# A helical minibinder against a Nitrosocosmicus ABM domain

Target, an ABM domain-containing protein from Nitrosocosmicus: MSENIHVRAEFLIKEDNVEQFKKLIREMSRAVEVNEPTTLVYQAYFNTDGTKCMVPETYVDSKAVISHNESDASKMILPKIFNIAKLNTLDVYGNPNNELKKLLVGFNSQIFNLYTGFSRKGE

Starting binder, 64 residues: MKPIEDMTEAELEREIAITVSKLNALRRSPDNSDAADKLNAALMIRYFYLALGLMKAERARAAQ

Co-folded model of the target and the binder:
């Protein structure tokens, strides 16, 4: 429970790249769903014209976040995403371990530590 | 130039520093926004691979 890590990524996408970004994020979501049982939530939400995308993610723990980023899908797809969209925000909620904190350094992430609250058992 | 996935941590850190310097110079003028966006993409990719390499190195030390 207290080990869960939630991530919120915001991407800004130029209008000419919206359709390609949608293709890439769909490919990532499918790969995560098939290959990553410790990634509990991976969803993409778009504003009206598709130029802003919010990607909420939930992982069982810090190791799951690291495993996701080390996956073949991440290595193949994330560089393509970074080439056509700007990662504007990457915020992290929970208590990341030291290894995950090192992963986050280059992304200028803000970390919000758990104070209180609950999660119902995931469906 | 060698593939990014084959770069050492030191090589990646050097490339990141060069890229940041170029990006800062480009951002002095709004006329450079497209070039700055491309360089920012390259920067994010370099940070991604640096983070992967640092974690692999830490796990290798811990396993000894």
């Amino acid at each position: 429970m207290s080990e869960n890590i939630h991530v919120r990524a915001e991407f800004l996408i130029k209008e000419d790249n919206v359709e390609q970004f949608k293709k890439l994020i769909r490919e990532m979501s499918r790969a995560v769903e098939v290959n990553e049982p410790t990634t509990l939530v991976y969803q993409a939400y778009f504003n009206t014209d598709g130029t802003k995308c919010m990607v909420p993610e939930t992982y069982v723990d810090s190791k799951a976040v690291i495993s996701h980023n080390e996956s073949d899908a991440s290595k193949m797809i994330l560089p393509k995403i970074f080439n056509i969209a700007k990662l504007n925000t990457l915020d992290v909620y929970g208590n990341p371990n030291n290894e995950l904190k090192k992963l986050l350094v280059g992304f200028n992430s803000q970390i919000f530590n758990l104070y209180t609250g609950f999660s119902r058992k995931g469906e | 130039m060698k593939p990014i996935e084959d770069m050492t941590e030191a090589e990646l850190e050097r490339e990141i520093a060069i890229t940041v310097s170029k990006l800062n110079a480009l951002r002095r003028s709004p006329d450079n926004s497209d070039a700055a966006d491309k360089l920012n993409a390259a920067l994010m990719i370099r940070y991604f691979y640096l983070a992967l390499g640092l974690m692999k190195a830490e796990r290798a030390r811990a396993a000894q």

The site lay mainly on the target's helices, where Leu78, Pro79, Phe82, Leu103 and Phe107 offered a nonpolar surface, flanked by charged Lys14, Glu70 and Lys102. The starting binder laid its helix 2 across this surface, with hydrophobic residues in the middle and salt bridges at either end. All structures here were predicted, and the binding outcomes were computed from their interfaces rather than measured. Each design was made from, and compared with, the best one so far, called the template.

## The middle of helix 2

The first design combined I45L, Y47F and K56Y. Binder Ile45 had packed on target Pro79 and Phe82, Tyr47 had rested on Gly106, and Lys56 had grazed Glu70. Predicted binding was about the same, and the template stayed. The binder sat differently, with Phe47 on Leu78, Pro79 and Phe82, while Leu45 and Tyr56 found no steady partner.

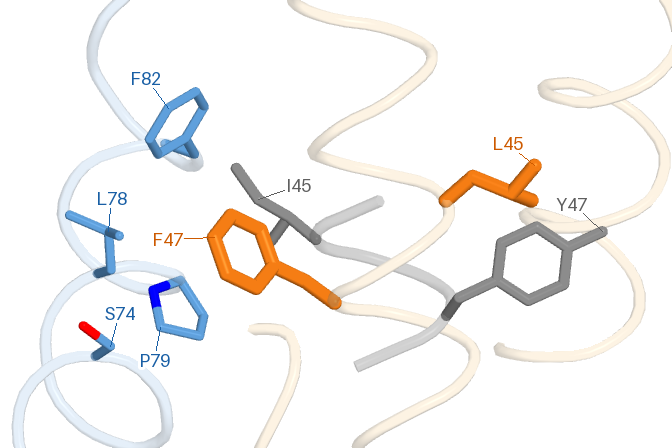
Y47F and I45L by target Leu78, Pro79 and Phe82, with the old binder laid onto the new pose (old side chains gray, new ones orange, target residues blue). Each close-up shows one of several predicted models, with close polar atoms joined by dashes; a bond that most other predictions lack is treated as absent in the text.

F48Y added a hydroxyl to a binder ring that lay against target Asn69, Ser74, Lys75 and Leu78. It was predicted to improve binding and became the template. Tyr48 still packed on Lys75 and Leu78, and now hydrogen-bonded to the backbone of Asn69 and Lys75. Tyrosine probably suited a spot where nonpolar surface adjoined available backbone groups.

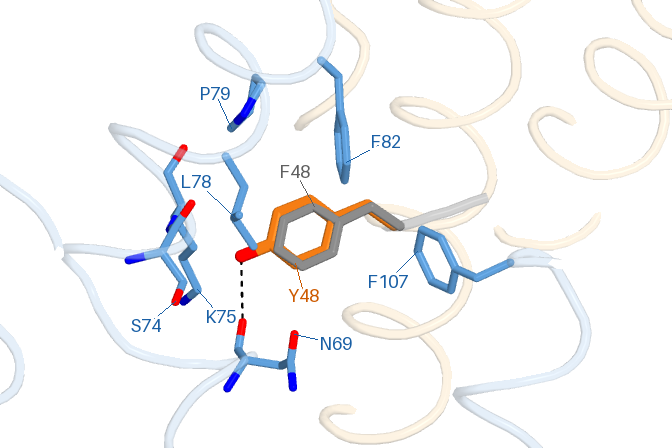
F48Y among target Asn69, Ser74, Lys75 and Leu78.

Next, I45E, Y47R and L52S replaced the binder residues covering target Pro79 and Phe82, Gly106, and Glu70 and Lys75, respectively. The design was predicted to bind far worse and was dropped. No reliable pose emerged. Putting two charges and a small polar group on the hydrophobic face likely spoiled its packing, though no one mutation could be blamed.

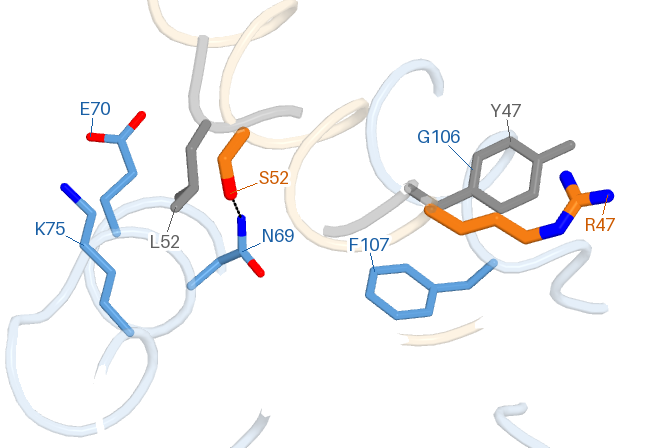
L52S and Y47R with target Glu70, Lys75, Gly106 and Phe107.

## Helix 1 and the flanks of helix 2

K22L, N40F and A41S came together. Binder Lys22, on helix 1, had no steady contact, Asn40 only brushed target Lys86, and Ala41 brushed Phe82 and Asn83. This design was predicted to bind far better, and all three mutations entered the template.

Phe40 packed on Lys86, whose long aliphatic stem can support a ring, and Ser41 hydrogen-bonded to the backbone of Phe82. Leu22 remained off the interface. Elsewhere, binder Arg27 reached target Gly106 and Asn108, and Ile45 picked up Asn83. The broader footprint plausibly explained the gain, but the credit belonged to the set.

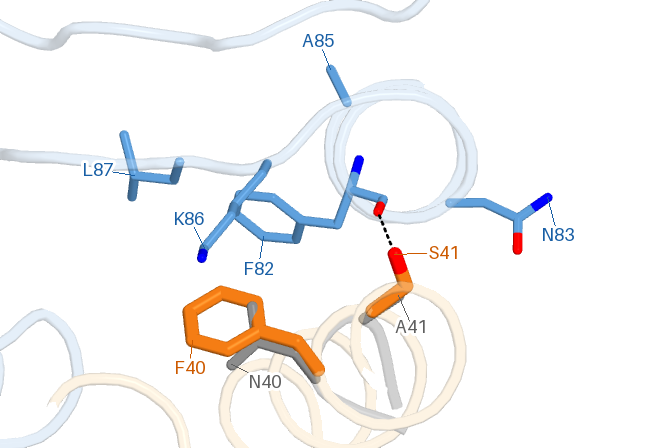
A41S and N40F beside target Phe82, Asn83 and Lys86.

R27P, L54F and R59F followed. Binder Arg27 had hydrogen-bonded to the target's Gly106 backbone and packed on Asn108, Leu54 had barely reached Lys102, and Arg59 had formed a salt bridge with Glu70. Predicted binding was far worse, with no trustworthy pose, and the design was set aside. Proline may have distorted helix 1, and phenylalanine could not replace the charge pair with Glu70.

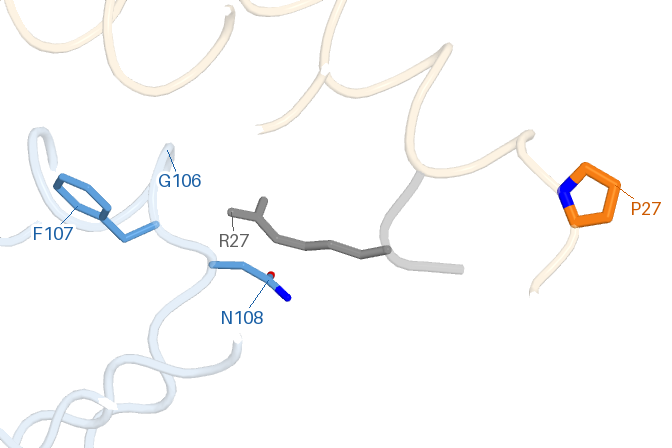
R27P near target Gly106, Phe107 and Asn108, with the variant laid onto the template's pose.

Another design carried R27I, Y48W and E58Y. Besides Arg27, it changed binder Glu58, which paired with target Lys102, and Tyr48, which by now bonded to the backbone of Asn69, Ser74 and Lys75 and packed on Lys75, Leu78, Pro79 and Phe82. These mutations were predicted to impair binding severely and were not kept.

Ile27 touched only Asn108. Trp48 kept broad packing but traded the backbone bonds for one to Asn69, and Tyr58 lay on Glu99 with no salt bridge. Binder Tyr49 and Met55 also lost hold of Pro79 and Glu70, suggesting that the bulkier rings had unseated the helix.

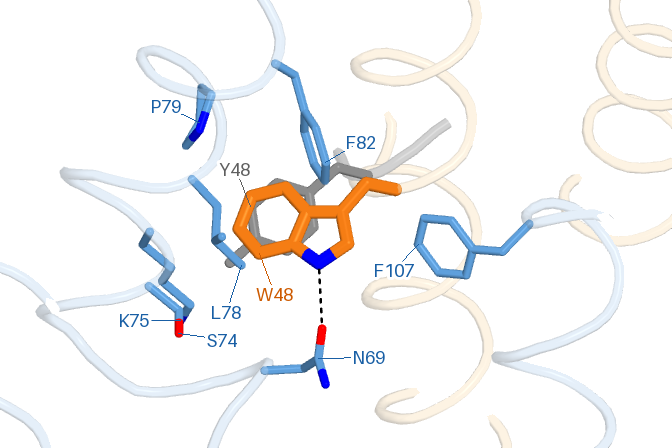
Y48W among target Asn69, Lys75, Leu78, Pro79 and Phe82.

R27W alone again replaced the binder arginine lying by target Gly106 and Asn108. It left predicted binding essentially unchanged and was not adopted. Trp27 hydrogen-bonded to the backbone of Leu87 and Asn88 and packed on Phe107 and Asn108, apparently an even exchange.

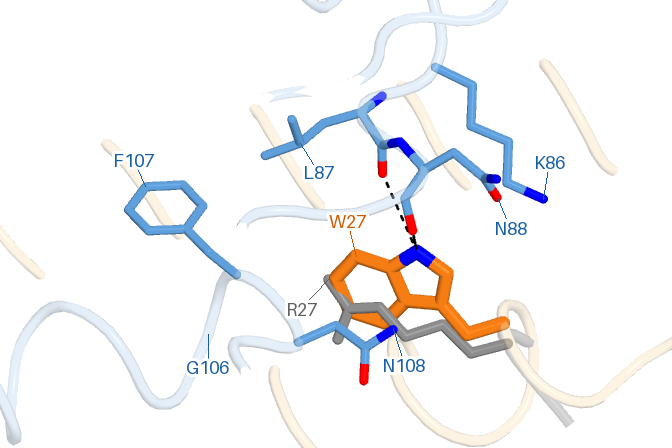
R27W with target Leu87, Asn88, Phe107 and Asn108.

## Around Pro79 and Lys102

L23F, I45V and Y48F altered binder Leu23, which grazed target Gly106, Ile45, which covered Pro79, Phe82 and Asn83, and the backbone-bonding Tyr48. The combination was predicted to bind far worse, so the template stood. Phe23 packed on Gly106 and binder Met44 gained Leu87, but the shorter Val45 lost Asn83 and Phe48 made no hydrogen bonds. Crowding at 23, thinner packing at 45 or the missing hydroxyl could each have contributed.

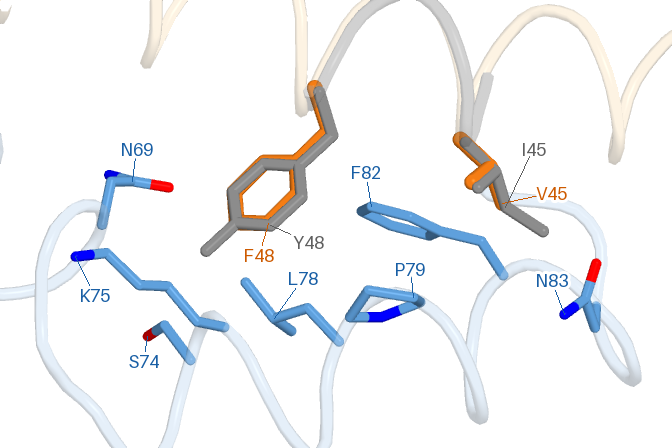
Y48F and I45V against target Lys75, Leu78, Pro79, Phe82 and Asn83.

In the design with A25E, A57V and E58Q, neither binder alanine had a steady contact, whereas Glu58 had its salt bridge to target Lys102. Predicted binding hardly moved, and nothing was carried forward. Glu25 and Val57 stayed clear of the target, and Gln58 only skimmed Lys102. That bridge seemed dispensable, perhaps because water competes well for charges at an interface's rim.

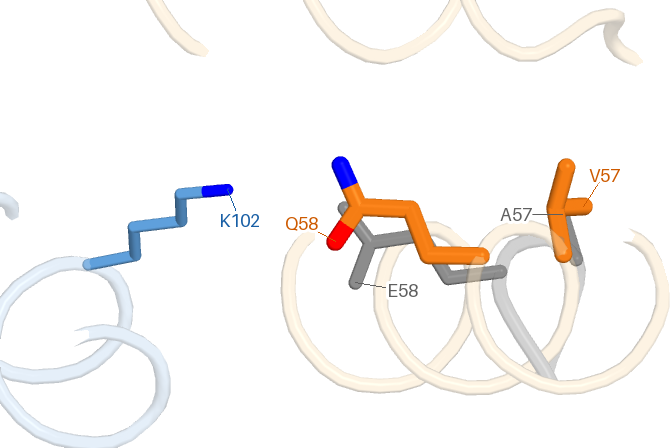
E58Q and A57V, shown with target Lys102.

Y49D exchanged a binder ring resting on target Pro79 for a short acid. The design was predicted to bind about as well as the template, which remained. Asp49 made no steady contact, so the ring had probably added little.

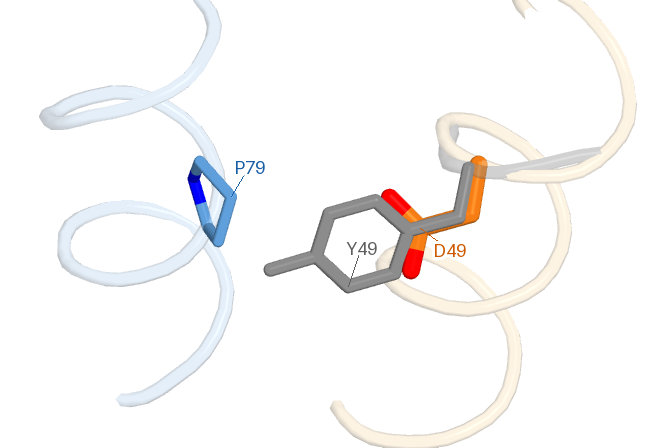
Y49D beside target Pro79.

Y48F by itself removed the binder hydroxyl bonded to the target backbone at Asn69, Ser74 and Lys75. Predicted binding was much the same, and the template kept its tyrosine. Phe48 still packed on Ser74, Lys75, Leu78, Pro79 and Phe82. The hydroxyl that had helped the starting design apparently mattered less in this broader interface. The large loss with L23F, I45V and Y48F therefore seemed to need one or both of the other mutations.

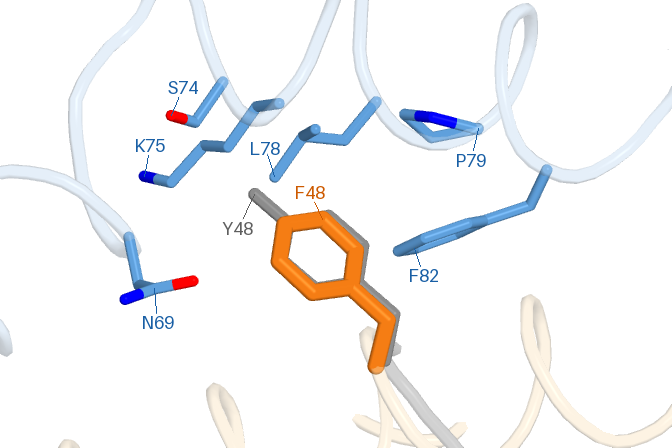
Y48F among target Asn69, Ser74, Lys75, Leu78, Pro79 and Phe82.

## The rim, from Val105 to Lys14 and Lys86

V20I enlarged a binder residue on helix 1 that packed on target Val105. It made no appreciable difference to predicted binding and was not retained. Ile20 reached Gly106 as well, but one extra methylene presumably buried too little to matter.

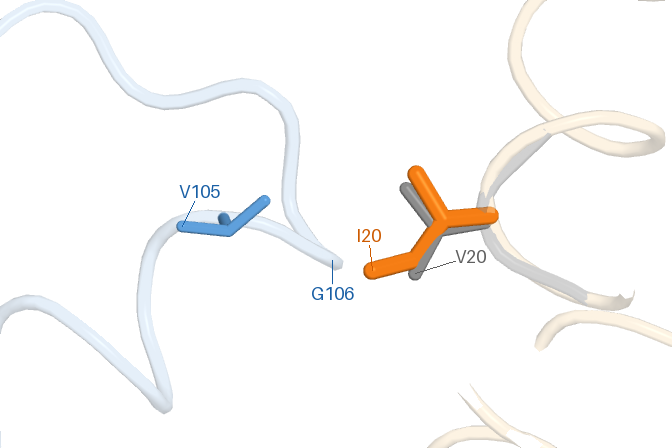
V20I against target Val105 and Gly106.

D34Q neutralized a binder aspartate paired with target Lys14. Binding was predicted to stay level, so the template held. Gln34 had no steady partner. Binder Asp37 also paired with Lys14 in the template, which may have made Asp34 redundant.

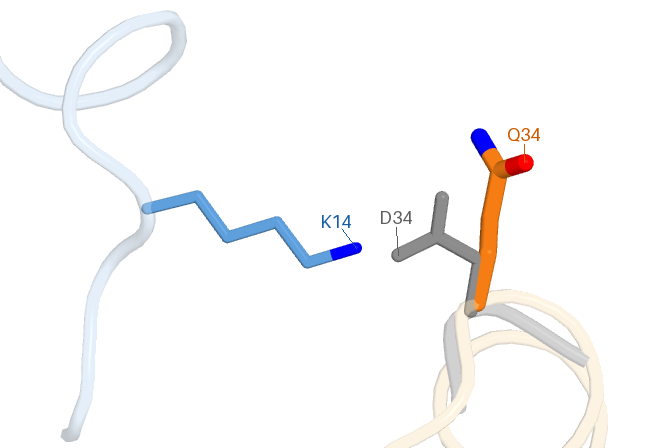
D34Q near target Lys14.

L54F, on its own, put a ring where the binder's leucine had scarcely met target Lys102. Predicted binding was similar, and the mutation was left behind. Phe54 made equally little contact. This pointed toward R27P, R59F or both as the source of the earlier loss of pose.

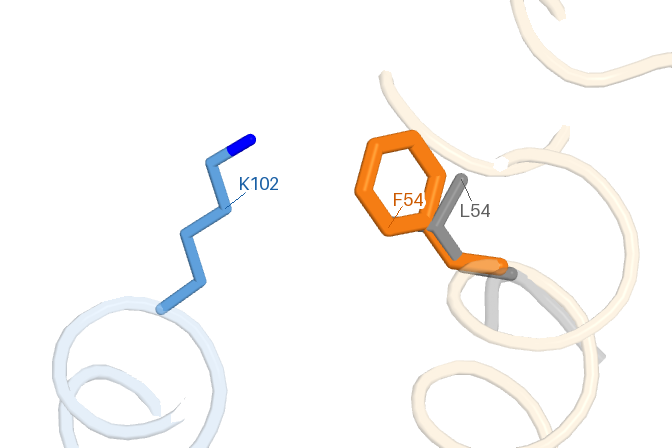
L54F near target Lys102.

E13N, D34E and I45L changed binder Glu13, which had no steady contact, Asp34, paired with target Lys14, and Ile45, on Pro79, Phe82 and Asn83. Together they were predicted to impair binding and were discarded.

Asn13 and Glu34 held no steady contacts, and Leu45 lost Asn83. Binder Asp37 gained a salt bridge to Lys86, but Tyr48 lost Lys75 and Pro79. Since D34Q had been tolerated, leucine's different branching may have shifted the central packing. That remained uncertain, as I45L had also appeared in a neutral design with another pose.

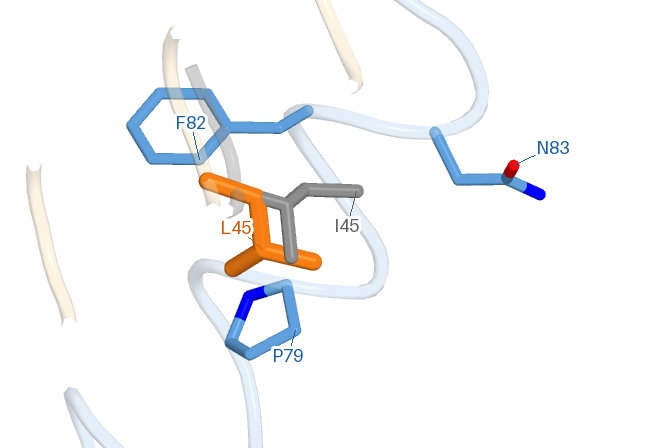
I45L against target Pro79, Phe82 and Asn83.

R28Q, F40H and Y49Q replaced binder Arg28, which had no steady partner, Phe40, on target Lys86, and Tyr49, on Pro79. The design was predicted to bind neither better nor worse, and the template was unchanged. Gln28 stayed off the target and Gln49 just brushed Pro79. His40 still packed on Lys86, suggesting that a more polar ring could serve there.

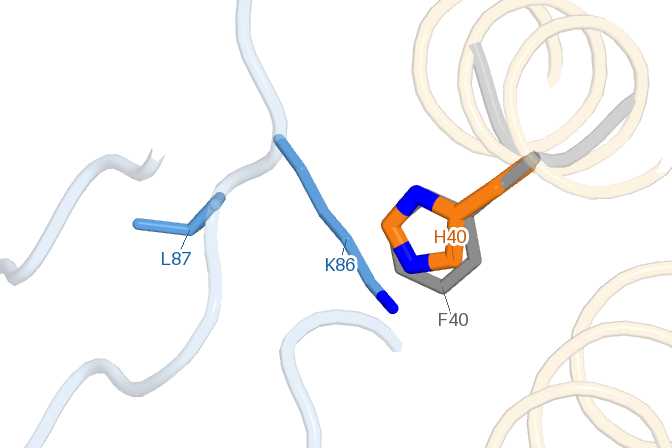
F40H beside target Lys86 and Leu87.

## The whole interface

The best design carried K22L, N40F, A41S and F48Y, and was predicted to bind far better than the start, with a confidently modelled interface.

Its sequence: MKPIEDMTEAELEREIAITVSLLNALRRSPDNSDAADKLFSALMIRYYYLALGLMKAERARAAQ

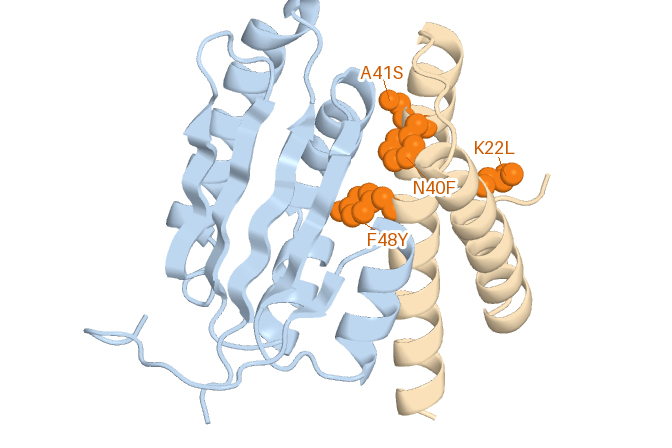
The whole final complex, with the target pale blue, the binder pale orange and the side chains that differ from the start as orange spheres.

## What this target wants

The predictions favored a hydrophobic helix face, with binder Met44, Ile45, Tyr47, Tyr48, Leu52 and Met55 covering the target from Phe82 and Phe107 across to Ile66. Position 48 suited tyrosine, although phenylalanine sufficed once the interface had grown. Isoleucine was the safest choice at 45, though it was never varied alone. The largest predicted gain came with a ring at 40 against target Lys86 and serine at 41 on the Phe82 backbone, together with Leu22.

At the rim, binder position 27 accepted arginine or tryptophan, positions 20, 49 and 54 tolerated substitution, and the salt bridge from either 34 or 58 could be spared. Arg59, paired with target Glu70, seemed prudent to keep. The predictions disfavored charged or small polar residues across the hydrophobic face, and designs containing Pro27 with Phe59, Trp48 with Ile27 and Tyr58, or Phe23 with Val45. Each of those warnings applied to a combination of mutations, with no single culprit established.